# Redesigning a minibinder against a PKD domain-containing protein

The target is a PKD domain-containing protein from Candidatus Nitrososphaera gargensis.

Target sequence: MEVISTQGTFTANVEWIPADIGQPNNFSFNFRDGDGQPVTPAYDVELLRDNQMVPGTLRESQTSLEQEYTFNEAGNYTLRIHNVQTKHPGDVINIPLQVPPE

Starting minibinder: NEEFEGETEEEADRRYRLLARAANDPSVKMSAEALQTFLRLVARQMRRSSGRTRRRLERLREALFAFYDREHPEEFRRARAQ

Modelled complex:
């Protein structure tokens, strides 16, 4: 799934490998700048539910293009990628997650 | 505009080109928040533009509206009510 950032300066292709509740879910990222060129930025990532960070899910200054998260409850979450070190700091990616997926 | 301080004209042009590609590519996702920002930016730029440039921005605005209505219909209706 390719998602444009909220200020429109880059895209992220996000691949989600779902797992059962209580098991690690894998997320893979491919970031591209406005010209479509791959970039490997530092970034922060977290899970939100009901517009609040899920406690313990914030990871700062990540350079890995892969992340794992475990969901202990079914529901609608947001995977938020922010503080991305591109030309426009604060330009973010929000990925809606239905857990478990349909 | 204060939202994008320090942005060059080339960076702004790159954004509008990316928006045009995204608005016409059904595989690209845009959030309602992003679409509201993009429509605001396009409207502002249209006021500062004429001729071919303004017509391109008008087509982009139409594509963004269509995307918004298709993917986020409830939020689109609220945005139109303003």
């Amino acid at each position: 799934m390719e998602v444009i950032s909220t200020q429109g300066t880059f895209t992220a292709n996000v691949e989600w490998i779902p797992a059962d509740i209580g098991q690690p879910n894998n997320f893979s990222f491919n970031f591209r700048d406005g010209d479509g060129q791959p970039v490997t930025p530092a970034y922060d990532v977290e899970l939100l539910r009901d517009n609040q960070m899920v406690p313990g899910t914030l990871r700062e200054s990540q350079t890995s293009l892969e992340q794992e998260y475990t969901f202990n409850e079914a529901g609608n979450y947001t995977l938020r990628i922010h503080n991305v070190q591109t030309k426009h700091p604060g330009d973010v990616i929000n990925i809606p997650l239905q857990v478990p997926p349909e | 505009n204060e939202e994008f301080e320090g942005e060059t004209e080339e960076e702004a042009d790159r954004r509008y080109r990316l928006l045009a590609r995204a608005a016409n590519d059904p595989s690209v996702k845009m959030s309602a928040e992003a679409l509201q920002t993009f429509l605001r930016l396009v409207a502002r730029q249209m006021r500062r533009s004429s001729g071919r440039t303004r017509r391109r921005l008008e087509r982009l605005r139409e594509a963004l509206f269509a995307f918004y209505d298709r993917e986020h219909p409830e939020e689109f209706r609220r945005a139109r009510a303003q």

All structures here are computed rather than measured, so read every effect on binding as a prediction.

## Round 1: V28I

What does the replacement V28I do in a binder loop? It gives a predicted gain and becomes the current lead. Isoleucine rests against target E2 as valine did, while binder E11 loses its contact with target K87. The extra carbon may fit the edge of the target's strand better, though the contacts show no clear cause.

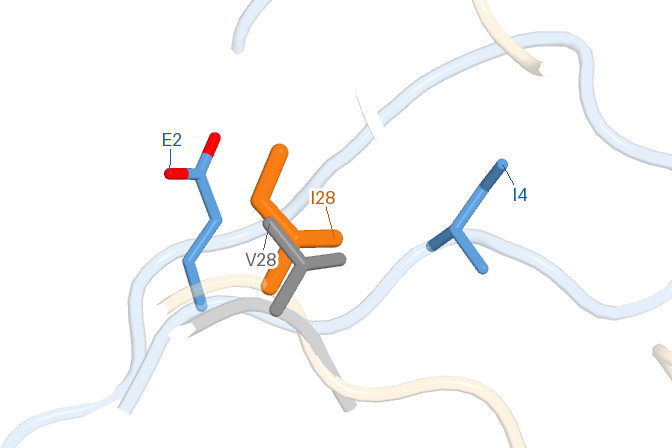
V28I near target E2 and I4, with the old side chain in gray, the new one in orange and target residues in blue. Here and below, any dashes link polar atoms that lie close in one sampled model; the text counts only contacts that most of the models share.

## Round 2: F4L/T37I

How do F4L, in a loop, and T37I, in helix 2, fare together? The pair scores about level with the current lead and is not kept. Leucine retains phenylalanine's contact with target Q7 and adds H88, while position 37 only grazes target T6 with either side chain. Binder R15 loses its hydrogen bond to the target's Q7 backbone, so small effects may cancel.

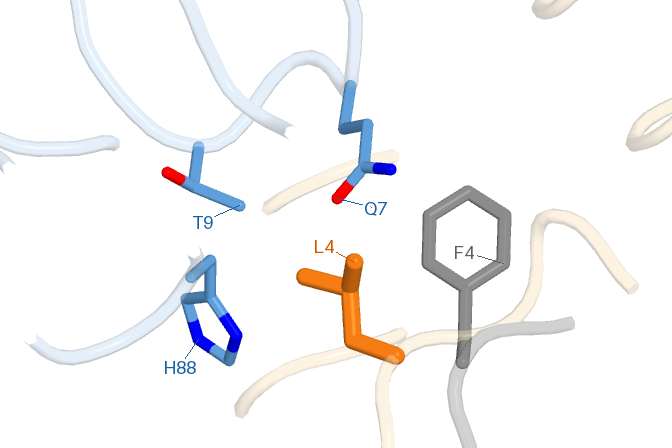
F4L beside target Q7, T9 and H88.

## Round 3: L18H/K29R

What follows from L18H in helix 1 with K29R in a loop? The variant is a poorer predicted binder and is dropped. Binder L18 lies across target I4, T9, F10, T11 and G34. Histidine gains a hydrogen bond to the target's G8 backbone but gives up T9 and T11, and binder R15 again loses its bond to Q7.

R29 preserves lysine's contacts, including backbone hydrogen bonds to target E2 and I4. A polar ring on a partly hydrophobic patch is therefore the likelier problem, although neither replacement is tested alone.

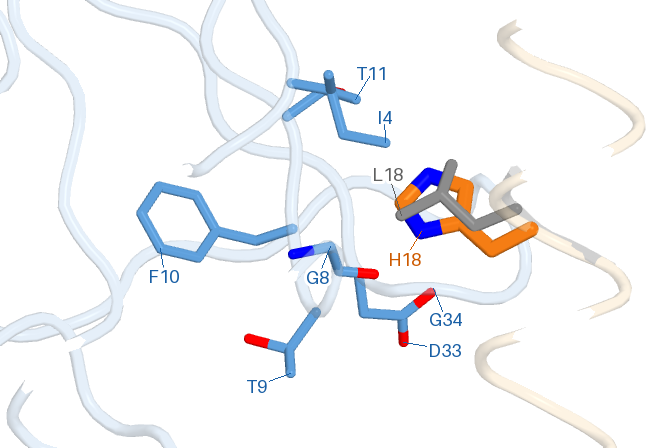
L18H among target I4, G8, T9, F10, T11 and G34.

## Round 4: M30F

And the loop replacement M30F? It scores below the current lead, so methionine stays. Both side chains touch target I4, but with phenylalanine, binder L18 trades target T11 for G8, and binder R14 no longer lies against target D35. The rigid ring may nudge helix 1 out of place where flexible methionine can adapt.

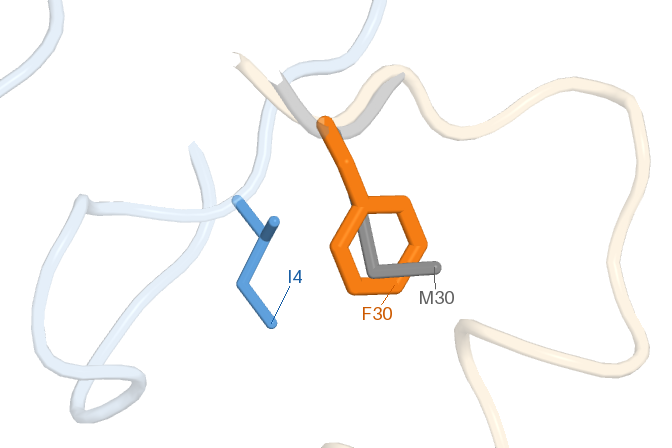
M30F next to target I4.

## Round 5: L18Q/R21N/K29R

What happens when L18Q and R21N in helix 1 join K29R? The result is a large predicted loss, and all are discarded. The model cannot place this binder reliably, so its contacts are unknown. Glutamine puts a polar group where leucine covered target I4 and F10, and asparagine may be too short for R21's hydrogen bond to the target's G34 backbone. Either could contribute.

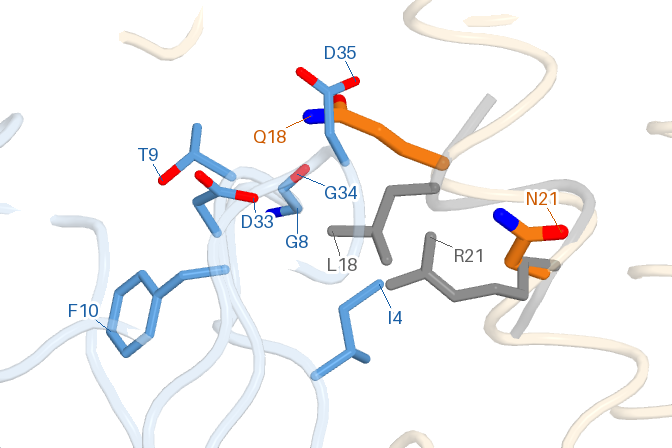
L18Q and R21N laid onto the earlier design's pose, near target I4, F10, G34 and D35.

## Round 6: L19V/R21E

How does helix 1 respond to L19V/R21E? This design is far inferior by the score, has no dependable binding position and is set aside. Binder L19 only brushed target I4 and G8. Glutamate at 21 cannot donate arginine's hydrogen bond to target G34, and it brings negative charge toward target D33 and D35. Repulsion is plausible, but valine's weaker preference for helices could also matter.

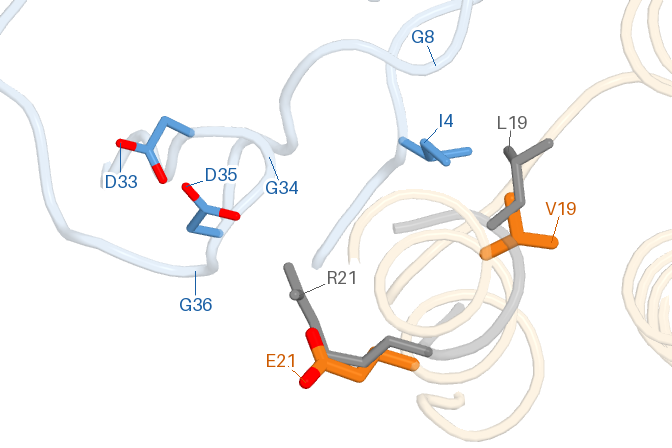
R21E and L19V laid onto the earlier design's pose, near target I4, G8, D33, G34 and D35.

## Round 7: R15K

What does R15K do in helix 1? It scores far below the current lead, and arginine stays. Lysine keeps both the positive charge and the hydrogen bond to the target's Q7 backbone, but loses contact with G8. Glycine leaves the backbone exposed, and arginine's broad, flat tip probably covers it in a way that lysine's small amino group cannot.

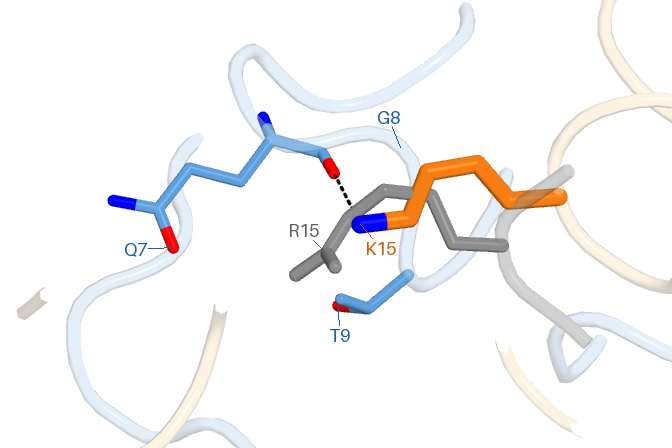
R15K beside target Q7, G8 and T9.

## Round 8: F38Q

What comes of F38Q in helix 2? The variant is a much poorer predicted binder and is not kept. Phenylalanine spans target I4, T6, Q7 and G8, whereas with glutamine the model finds no convincing arrangement of the complex. This particular lead seems to depend on the surface that the ring covers.

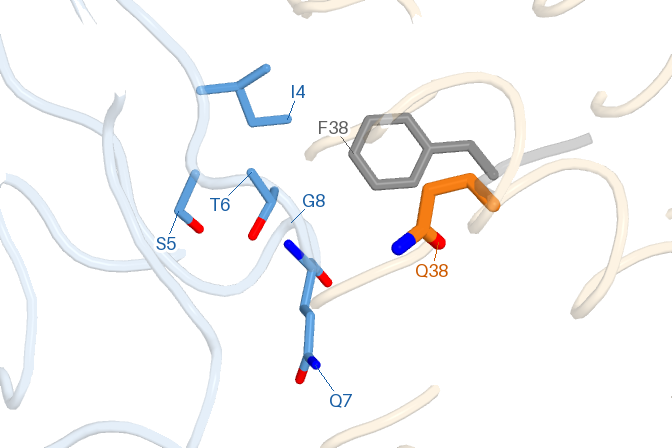
F38Q near target I4, S5, T6, Q7 and G8.

## Round 9: F4L/L19I/E62R

How does F4L fare alongside L19I in helix 1 and E62R in helix 3? The combination is superior by the score and becomes the current lead. Binder L4 again reaches target Q7 and H88, I19 skims target I4 and G8 as leucine did, and position 62 has no lasting target contact before or after.

Elsewhere, binder R14, A22 and E33 gain contacts with target G34, I4 and T6, respectively. That suggests the helices settle more closely, but no single replacement can take the credit.

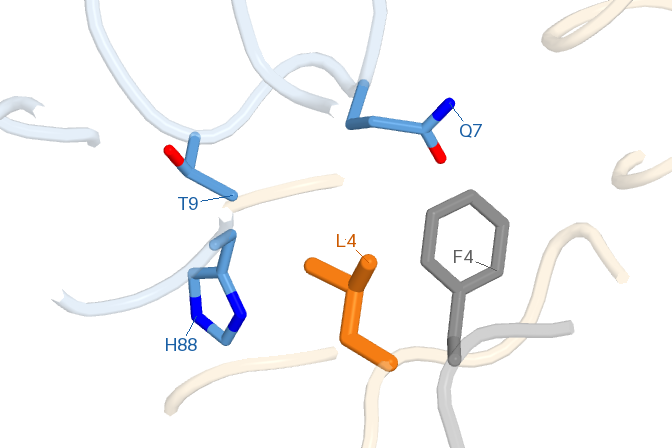
F4L with target Q7, T9 and H88.

## Round 10: F38Y

What difference does F38Y make? Predicted binding is essentially unchanged, and the current lead stands. Tyrosine keeps the ring's contacts with target I4, T6, Q7 and G8 and adds a hydrogen bond to the S5 backbone. That bond may only repay the cost of pulling the hydroxyl away from water.

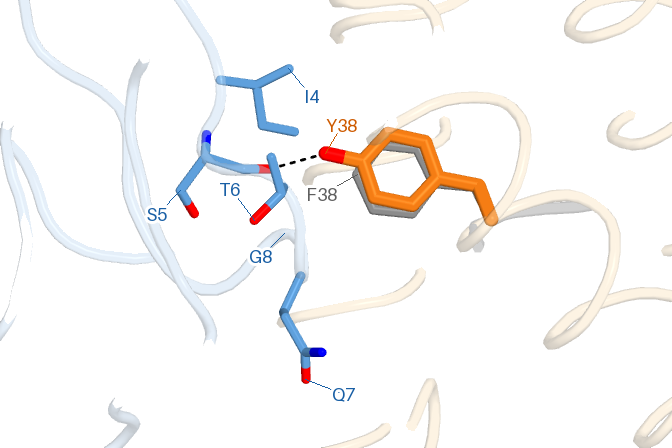
F38Y against target I4, S5, T6, Q7 and G8.

## Round 11: A34L

How does A34L play out in helix 2? It brings a predicted loss, so alanine remains. Leucine still touches target T6, but binder E33 no longer does. Binder K29 loses its contact with target V3 and its backbone hydrogen bond to I4, and binder D25 ends up near the similarly charged target E2. The added bulk appears to pry the neighboring loop off the target's strand.

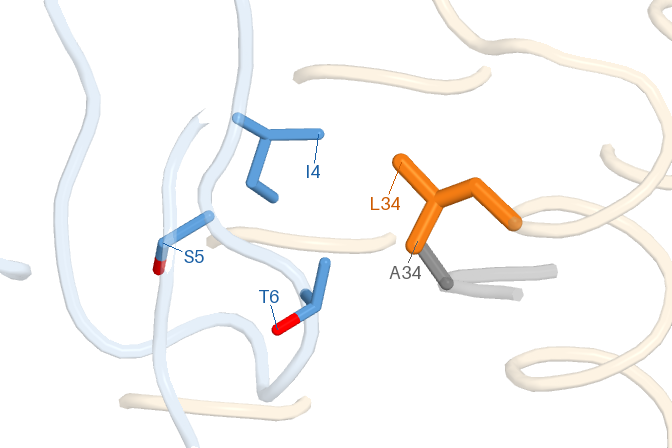
A34L beside target I4, S5 and T6.

## Round 12: R15K/R21V

What about R15K paired with R21V? The pair is far inferior by the score, cannot be positioned with confidence and is dropped. Binder R21 has no persistent target contact in the current lead, while R15 meets target Q7 and G8. Since R15K alone caused a large predicted loss earlier, it is the likelier cause, though valine may add to it.

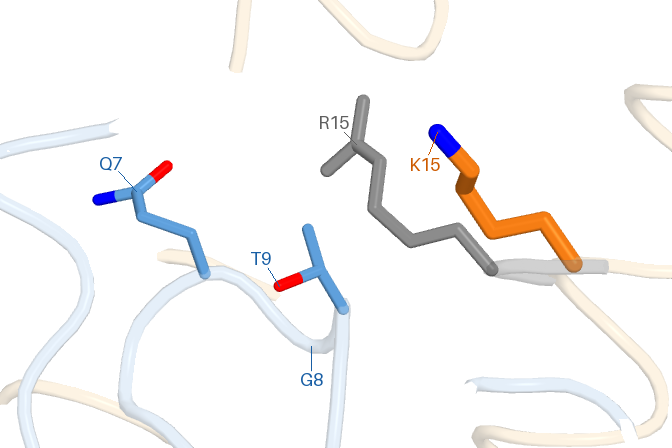
R15K laid onto the earlier design's pose, near target Q7, G8 and T9.

## Round 13: R14Q/R15E/F38W

Where does R14Q/R15E/F38W leave the design? It scores far below the current lead, with no reliable model of the complex, and is discarded. Neutral glutamine cannot form binder R14's salt bridge to target D35. Glutamate reverses the charge facing target Q7 and G8, and tryptophan needs more room than phenylalanine along the same loop. Their effects cannot be separated.

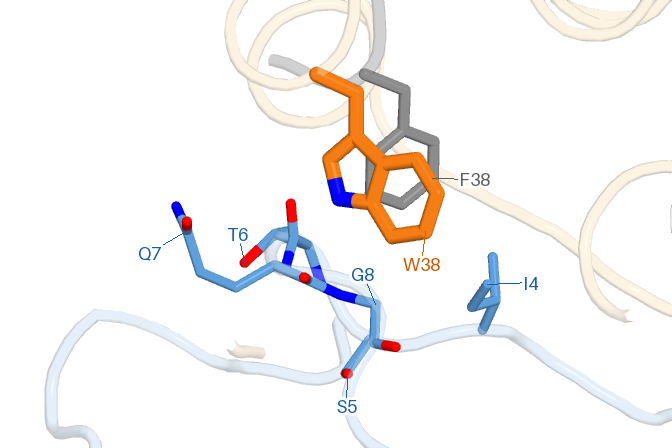
F38W laid onto the earlier design's pose, near target I4, S5, T6, Q7 and G8.

## Round 14: F38Q/F67R

What does F38Q do when combined with F67R in helix 3? This variant is a better predicted binder and becomes the current lead. Glutamine exchanges the ring's broad contact for hydrogen bonds to the backbone of target S5 and T6, while neither side chain at 67 steadily touches the target. Binder E11 gains a salt bridge to target K87, and binder I19 and T37 settle against target G8 and T6. Binder R15 loses its bond to Q7.

F38Q alone gave a large predicted loss in round 8. The difference could come from F67R, from the round 9 replacements or from both, so glutamine's value seems to depend on its surroundings.

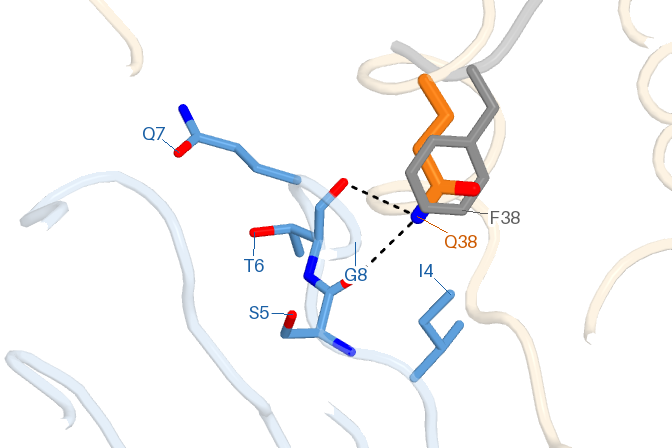
F38Q alongside target I4, S5, T6, Q7 and G8.

## Round 15: L4N/A34K

How do L4N and A34K fare? They produce a large predicted loss, leave the binder's placement uncertain and are not kept. Asparagine removes the nonpolar side chain lying against target Q7 and H88. Lysine puts a long, charged group beside target T6, where leucine already seemed too bulky. Either or both may be responsible.

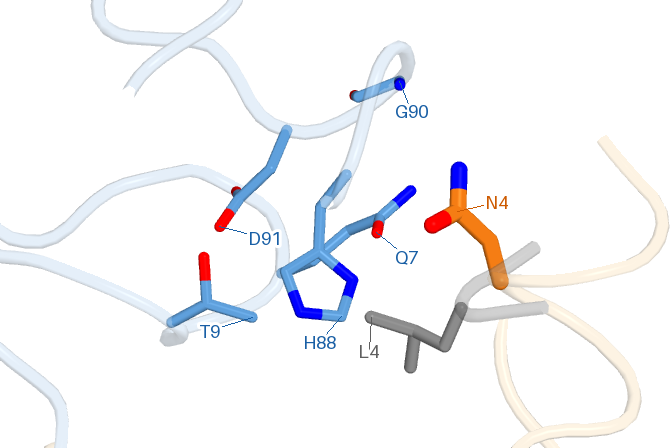
L4N near target Q7, T9, H88, G90 and D91.

## Round 16: Q38L

And Q38L? It is inferior by the score, so glutamine stays. Leucine touches target Q7 but cannot make glutamine's hydrogen bonds to the S5 and T6 backbone, and binder T37 loses its own contact with Q7. Leucine probably offers too little surface to make up for those bonds.

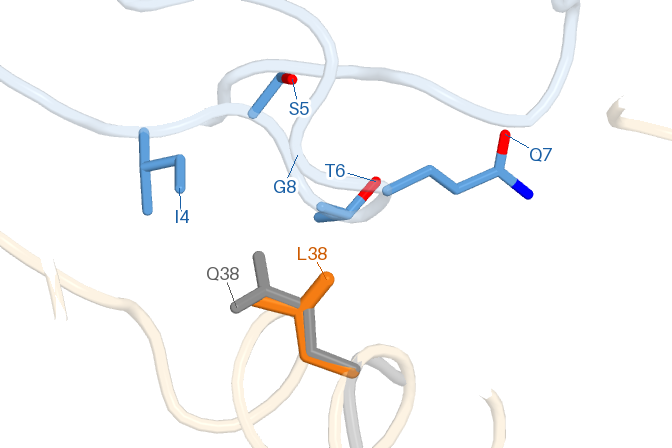
Q38L near target I4, S5, T6, Q7 and G8.

## The final design

The best design comes from round 14 and carries F4L/L19I/V28I/F38Q/E62R/F67R. It is a far better predicted binder than the starting sequence, and its interface is modeled with confidence.

Final minibinder: NEELEGETEEEADRRYRLIARAANDPSIKMSAEALQTQLRLVARQMRRSSGRTRRRLERLRRALFARYDREHPEEFRRARAQ

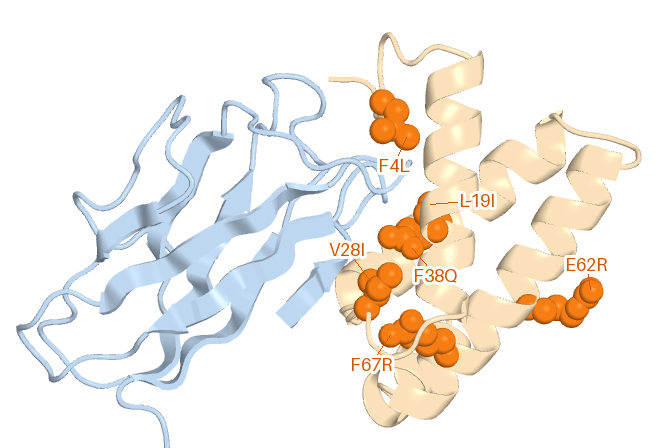
The whole final complex, with the target in pale blue, the binder in pale orange and side chains that differ from the start as orange spheres.

## What this target wants from a binder

The predictions favor nonpolar cover around target I4, supplied by binder L18, A22 and M30, with L18 extending to target F10 and T11. Next to this patch, the backbone of binder K29 pairs with the target's first strand, and isoleucine is preferred to valine at binder position 28.

Along the target's S5 to T9 loop, the models favor arginine at binder position 15 and a small residue at 34. Position 38 can use an aromatic ring or, in the final design's context, a glutamine that bonds to the target's backbone. Around the edge, binder L4 rests against target Q7 and H88, binder R14 and R17 form salt bridges with target D35, and binder E11 forms one with target K87.

The predictions argue against lysine at binder position 15, phenylalanine at 30, bulk at 34 and leucine in place of Q38. Polar residues at 4 or 18 and glutamate at 21 also look unfavorable, though they appear only in combination with other replacements.